# A nanobody against a Copia-like N-terminal domain

The target is a retrotransposon Copia-like N-terminal domain-containing protein from Phaseoleae, possibly a single domain of it: MNEITPNMESYLYLHPSESSIVALVSPALDSNNYHSWSRSMITVLSAKNKVEFVNGNAPEPLKTDRMYGAWCRCNNMVVSWIVHSVSISIRQSILWMDKVEEIWSDLKSRYS

The starting nanobody is: QVQLQESGGGLVQAGGSLRLSCAVSGSTSNIILMDWYRQAPGKQRELVASLALSKRTDYADSVKGRFTITRDNAKNTVYLQMNSLKPEDTAVYYCHALSLGSEGRIGGPHYWGQGTQVTVSS

A model of the two together, with the target as the first chain:
């Protein structure tokens, strides 16, 4: 088996109790609250050891990298958290984007 | 891996009600959102109701208070109850699911049903 579970200190570690279906920030992002929303989101992501996905410090590894699977799971979890933390109209606009960095950059560009 | 089948569409008078069903089968354990979209002729497909599997529901402003999305876990079916229907609700309604992506995949797969026509006569 080529996959390796990251150690608990790594930003690629996902605690088994993490839920993909929760919102991290309330109220959800709308056209009027980007700055408070983004600050709260960064705070929660930092507490979950996942802020690297929104600050450019978690680049996609090569598909042959032993950590590629862990990276994909973390990316997908953060995407799910963002999708659950935005209003329905914003959700519709980002639902087809696959990478946290693309989604985060798009939201910043449109609402900051 | 996930199959969605809509039913319950048809012709209804303005002010009337209709309940759409979306039967869900296949590999359903990773679904994170179940949604209803609609597409009127000449318009873009729009998200009208969303159900997170945490049971949070969200609605487009145009349908809020009139439409209700629910889930019957025993039947693995999602419903859209549509009340106080208006001619502008005329569209093909699509069931949509988003699943959490598997190992080695960026992003999650999207699944669509075939659509069911709703026509509201004035």
């Amino acid at each position: 088996m080529n996959e390796i579970t990251p150690n608990m200190e790594s930003y690629l570690y996902l605690h088994p109790s993490e839920s993909s279906i929760v919102a991290l920030v309330s109220p959800a992002l709308d056209s009027n609250n980007y700055h408070s929303w983004s600050r709260s989101m960064i705070t929660v992501l930092s507490a979950k050891n996942k802020v690297e996905f929104v600050n450019g410090n978690a680049p996609e590894p090569l598909k042959t990298d032993r950590m590629y699977g862990a990276w994909c799971r973390c990316n997908n979890m953060v995407v799910s958290w963002i999708v659950h933390s935005v209003s329905i109209s914003i959700r519709q606009s980002i639902l087809w984007m696959d990478k946290v960095e693309e989604i985060w950059s798009d939201l910043k560009s449109r609402y900051s | 891996q996930v199959q969605l089948q809509e039913s319950g569409g048809g012709l209804v008078q303005a002010g009337g009600s209709l309940r759409l069903s979306c039967a869900v089968s296949g590999s359903t354990s990773n679904i994170i959102l179940m949604d209803w979209y609609r597409q009127a002729p000449g318009k873009q497909r729009e998200l009208v109701a969303s159900l997170a599997l945490s049971k949070r529901t969200d609605y487009a402003d145009s349908v809020k208070g009139r439409f209700t999305i629910t889930r019957d876990n025993a039947k693995n079916t999602v419903y859209l109850q549509m009340n106080s229907l208006k001619p502008e609700d005329t569209a093909v309604y699509y069931c949509h699911a988003l699943s959490l992506g598997s190992e080695g995949r960026i992003g999650g797969p999207h699944y669509w049903g075939q659509g069911t026509q709703v026509t509201v006569s004035s």

The site is largely helical, spanning target residues Y68 to D98, with loop residues S20 and I21 alongside. It mixes nonpolar side chains (I88, L95, W96) with polar and charged ones (N76, H84, R91). Numbering is sequential along each chain and follows no antibody scheme.

All structures and outcomes here are model predictions, and none comes from an experiment. Each design is made from, and compared with, the best so far, called the parent.

## 1. Position 32

Mutating I to L at position 32 in CDR1 gives a design predicted to bind much more weakly. The parent's I32 rests against target I21, S80 and H84, whereas the variant cannot be placed reliably. The two side chains differ only in branching, so shape may matter here more than hydrophobicity alone.

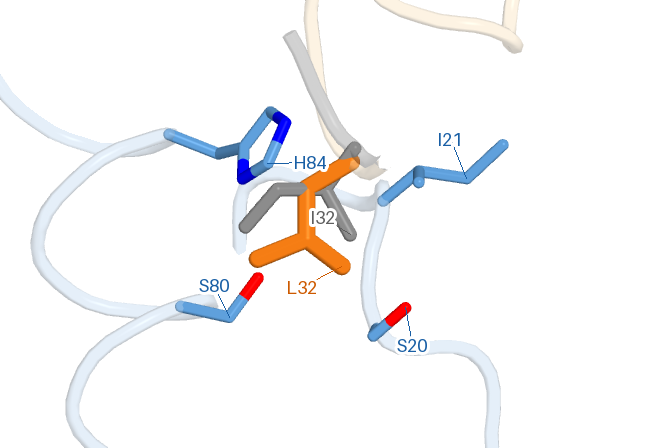
I to L at position 32 beside target I21, S80 and H84, with the old side chain gray, the new one orange and the target blue. Throughout, dashed lines are the polar contacts of just the one model drawn; the discussion ignores those that don't recur across predictions.

## 2. Positions 98 and 105

With L to F at position 98 and R to Y at position 105, both in CDR3, the design is expected to be a far weaker binder. In the parent, L98 touches target L95 and the backbone of R105 hydrogen-bonds to target N76. No trustworthy complex emerges, and the two mutations cannot be judged separately.

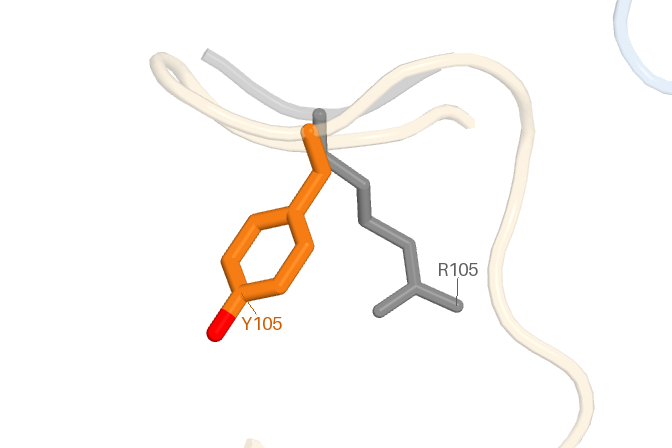
R to Y at position 105, with no target residue near enough to draw.

## 3. Positions 104 and 106

G to P at position 104 and I to G at position 106, in CDR3, sharply weaken predicted binding. G104 only grazes target Y68, G69 and C72, while I106 lies against target E60, W71, D98 and K99. The variant's placement is uncertain. Proline may restrict the loop, or the lost isoleucine may go uncompensated.

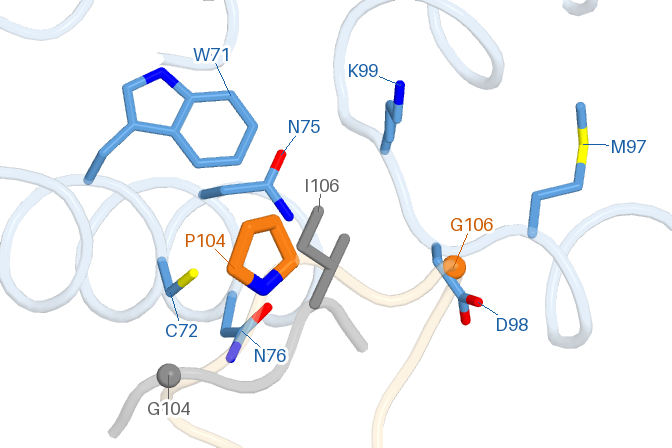
G to P at 104 and I to G at 106, laid onto the parent's pose near target W71, N76 and D98.

## 4. Positions 33 and 107

This design combines L to Q at position 33 in CDR1 with G to A at position 107 in CDR3, and is predicted to bind far more weakly. The parent's L33 meets target H84 and R91, and its G107 backbone bonds to target N76. With no dependable pose, either added polarity or reduced backbone freedom could be responsible.

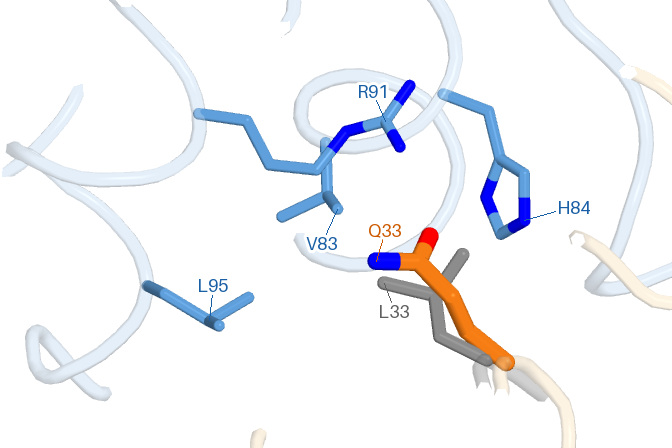
L to Q at 33, laid onto the parent's pose near target V83, H84, R91 and L95.

## 5. Positions 106 and 108

Pairing I to G at position 106 with G to L at position 108 gives what is expected to be a stronger binder. Position 106 gives up most of its packing, but 108, previously without steady contact, now covers target N76, V79 and S80. Binder L100 and G107 gain backbone hydrogen bonds to target N76 and D98 respectively, while binder S54 loses its bond to target I21.

Moving the bulk along CDR3 plausibly seats the loop better against the helix, though neither mutation is tested alone. This design becomes the parent.

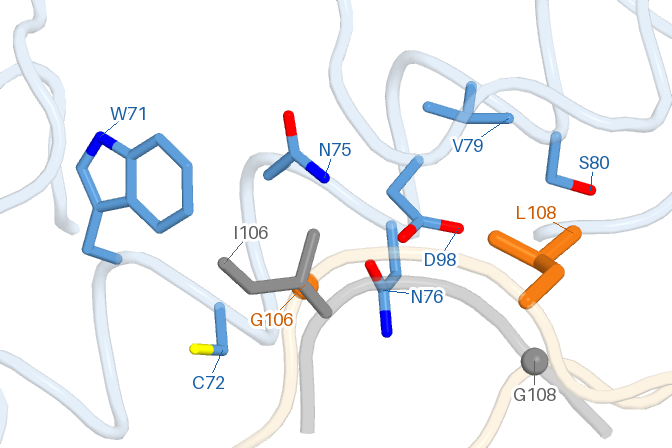
I to G at 106 and G to L at 108, with target W71, N76, V79 and S80.

## 6. Positions 54 and 58

In CDR2, S to A at position 54 and D to S at position 58 yield a much weaker predicted binder. The new residues still touch target I21 and I88 respectively, but serine cannot keep the salt bridge from D58 to target R91. That loss is a plausible cause, although CDR3 also sheds contacts with target S80, L95 and D98.

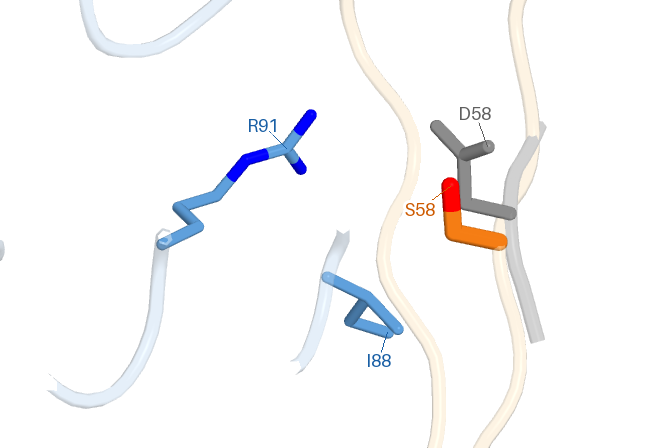
D to S at 58, with target I88 and R91.

## 7. Position 52

With A to L at position 52 in CDR2, the design is predicted to bind more tightly. Alanine scarcely reaches target H84, whereas leucine lies against both H84 and R91, probably filling spare room beside the ring and the arginine's long stem. Binder R56 gains a hydrogen bond to the target V86 backbone, though binder L33, S54 and L108 each lose some packing. L52 is carried forward.

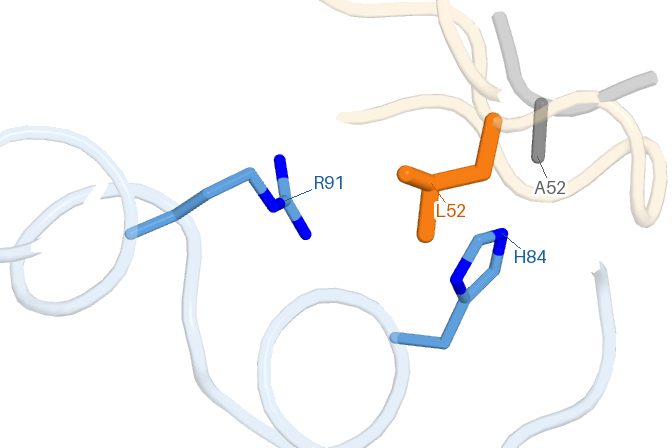
A to L at 52, with target H84 and R91.

## 8. Positions 104 and 108

G to M at position 104 and L to P at position 108 produce a design expected to be a weaker binder. Methionine reaches target G69, proline keeps leucine's contacts with target N76 and V79, and binder R105 gains a salt bridge to target D98. Binder I32 loses touch with target H84. These contacts do not clearly explain the decline, but both mutations could constrain the loop.

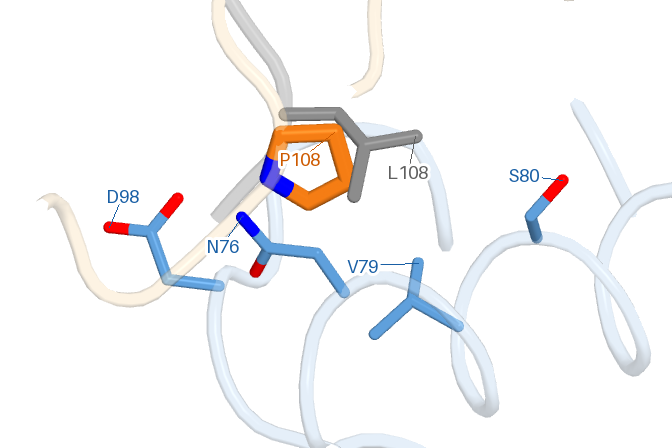
L to P at 108, with target N76, V79, S80 and D98.

## 9. Positions 54 and 104

The design with S to Y at position 54 and G to F at position 104 is predicted to bind more weakly. Both rings find partners where the parent made only glancing contact: Y54 meets target I21 and F104 meets target R73. Extra contact thus leaves the result unexplained. Every replacement of G104 has accompanied a loss, though always with a second mutation.

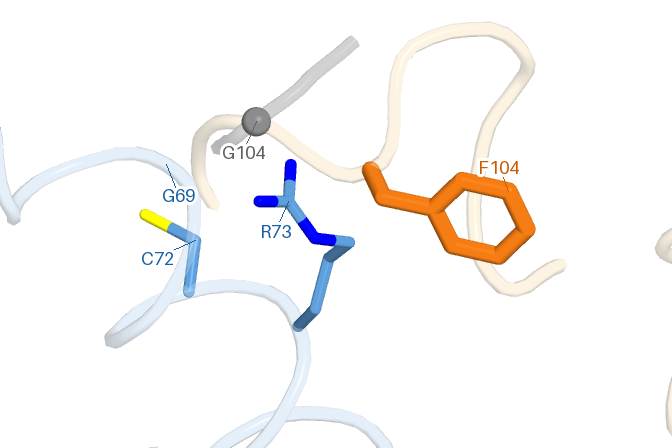
G to F at 104, with target G69, C72 and R73.

## 10. Position 100

L to M at position 100 in CDR3 leaves predicted binding about the same. Like leucine, methionine touches target S20, N76 and M77. A backbone hydrogen bond to N76 goes, while binder L108 regains target S80. Either nonpolar side chain seems to serve, and the parent is retained.

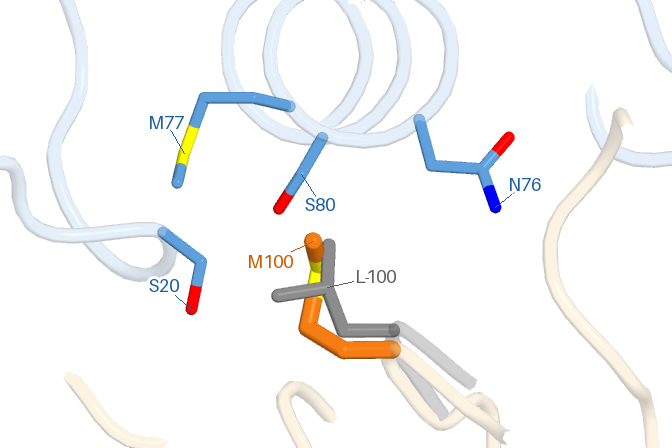
L to M at 100, with target S20, N76, M77 and S80.

## 11. Positions 100 and 105

Combining L to M at position 100 with R to Y at position 105 gives a design predicted to bind more tightly. M100 touches target S20 and N76. Y105 trades the old backbone bond to target N76 for a hydrogen bond to target E3 and contact with target G69, whose lack of a side chain may leave room for the ring. The backbones of binder G104 and G106 now bond to N76 as that of G107 lets go, and the binder E103 backbone bonds to target R73.

Since M100 alone changed little, tyrosine probably supplies the gain in this setting. Its poor showing in design 2 came with F98 and a different parent. Both mutations are carried forward.

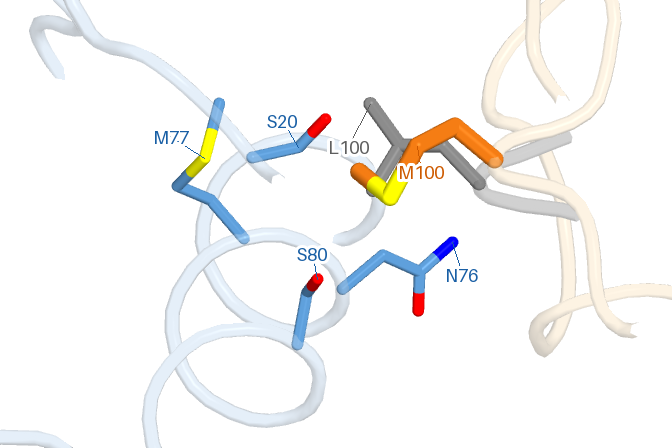
L to M at 100 in this design, with target S20, N76, M77 and S80.

## 12. Positions 50 and 106

After S to W at position 50 in CDR2 and G to F at position 106, the design is expected to be a much weaker binder. W50 replaces a hydrogen bond to target R91 with packing against target I88 and R91. F106 reaches target W71, D98 and K99 but loses the backbone bond to target N76. Binder D35 gains a salt bridge to R91, while binder L52 loses contact with it. Bulk at either position may disturb a close fit.

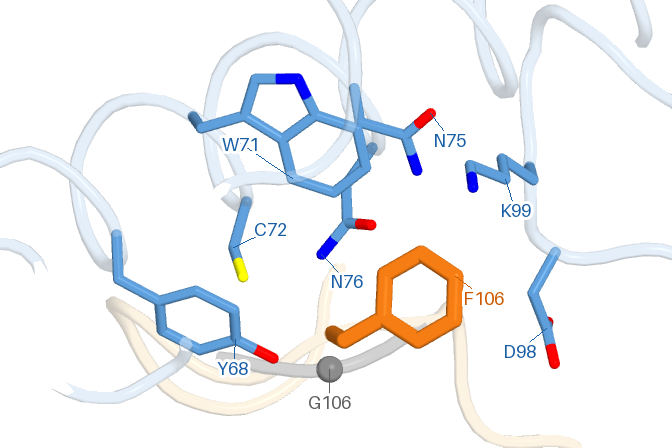
G to F at 106, with target W71, N76, D98 and K99.

## 13. Positions 107 and 108

G to R at position 107 and L to R at position 108 make the predicted binding weaker. R107 forms a salt bridge with target D98, which glycine only brushed. R108 keeps contact with target N76 and V79 and adds hydrogen bonds to N76 and the backbone of target M97 and D98. These polar gains may not repay the cost of stripping water from charged groups.

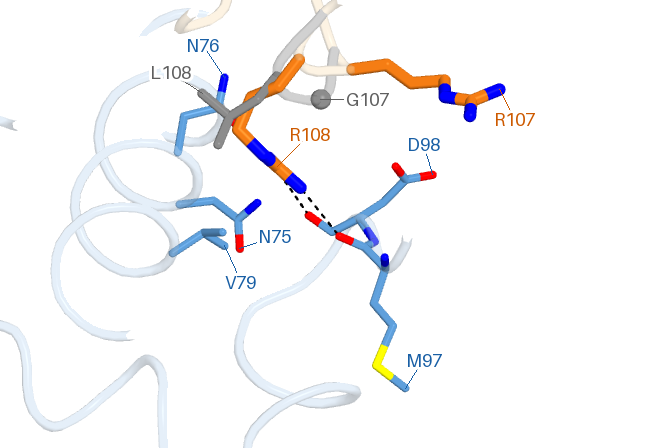
G to R at 107 and L to R at 108, with target N76, V79, M97 and D98.

## 14. Position 107

On its own, G to R at position 107 is predicted to bind about as well as the parent, which is kept. The salt bridge to target D98 forms again without evident benefit. This points to R108, or the pairing of adjacent positive charges, as the liability in design 13.

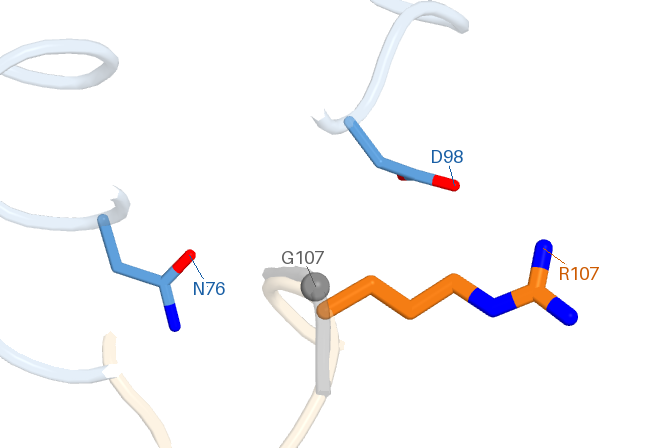
G to R at 107, with target N76 and D98.

## 15. Position 33

L to P at position 33 is expected to give a far weaker binder. In this parent, L33 only skims target V83, R91 and L95, yet the variant has no reliable bound position. Lost contact hardly explains this. Leucine may instead support the shape of CDR1, which proline could distort.

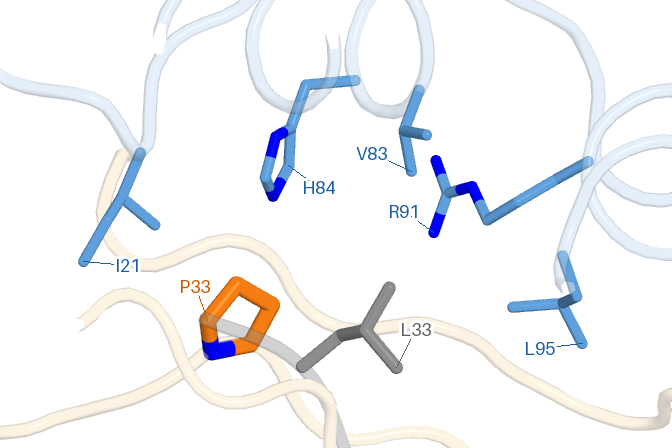
L to P at 33, with target V83, H84, R91 and L95.

## 16. Positions 33 and 105

With L to R at position 33 and Y to D at position 105, the design is predicted to bind much more weakly. Its placement is uncertain, but on the parent's pose R33 would approach target R91, and D105 would put an acid where tyrosine bonds to target E3. Either repulsion could contribute, as could losing L33, for which no replacement has fared well.

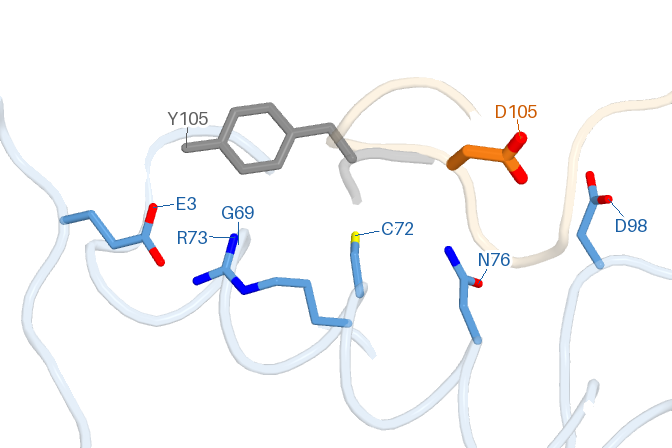
Y to D at 105, laid onto the parent's pose near target E3, G69, R73 and N76.

## What the target wants

The best is design 11, predicted to bind far more tightly than the start, with a confidently modelled interface. It differs by L52, M100, Y105, G106 and L108: QVQLQESGGGLVQAGGSLRLSCAVSGSTSNIILMDWYRQAPGKQRELVASLLLSKRTDYADSVKGRFTITRDNAKNTVYLQMNSLKPEDTAVYYCHALSMGSEGYGGLPHYWGQGTQVTVSS

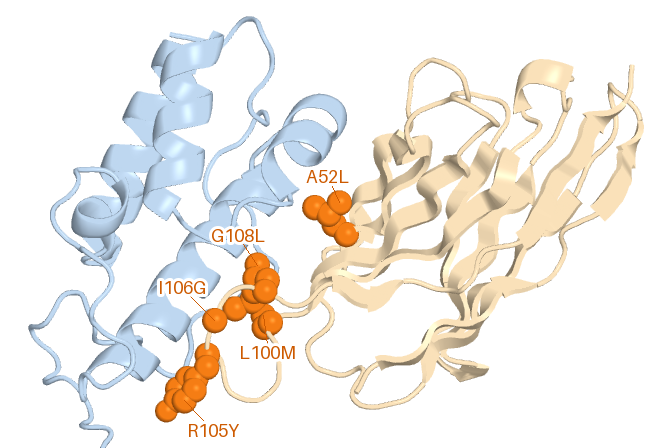
The final complex, target pale blue and binder pale orange, with side chains that differ from the start as orange spheres.

Around target H84 and R91, the predictions favor binder I32, leucine at 52, a small hydrogen-bonding residue at 50 and an acid at 58. Along the helix bearing target N76, they favor leucine or methionine at 100, tyrosine at 105 and leucine at 108, with glycines at 104 and 106 offering backbone hydrogen bonds. Binder L47, L98, H110 and W112 cover the target patch of I88, Q92, L95 and W96, though their individual contributions are untested.

The predictions argue against changing I32 or L33. With less certainty, since the mutations came in pairs, they also disfavor removing the charge at 58, adding bulk at 50, 104 or 106, and placing proline or arginine at 108. Added contacts, even salt bridges, do not by themselves assure tighter predicted binding.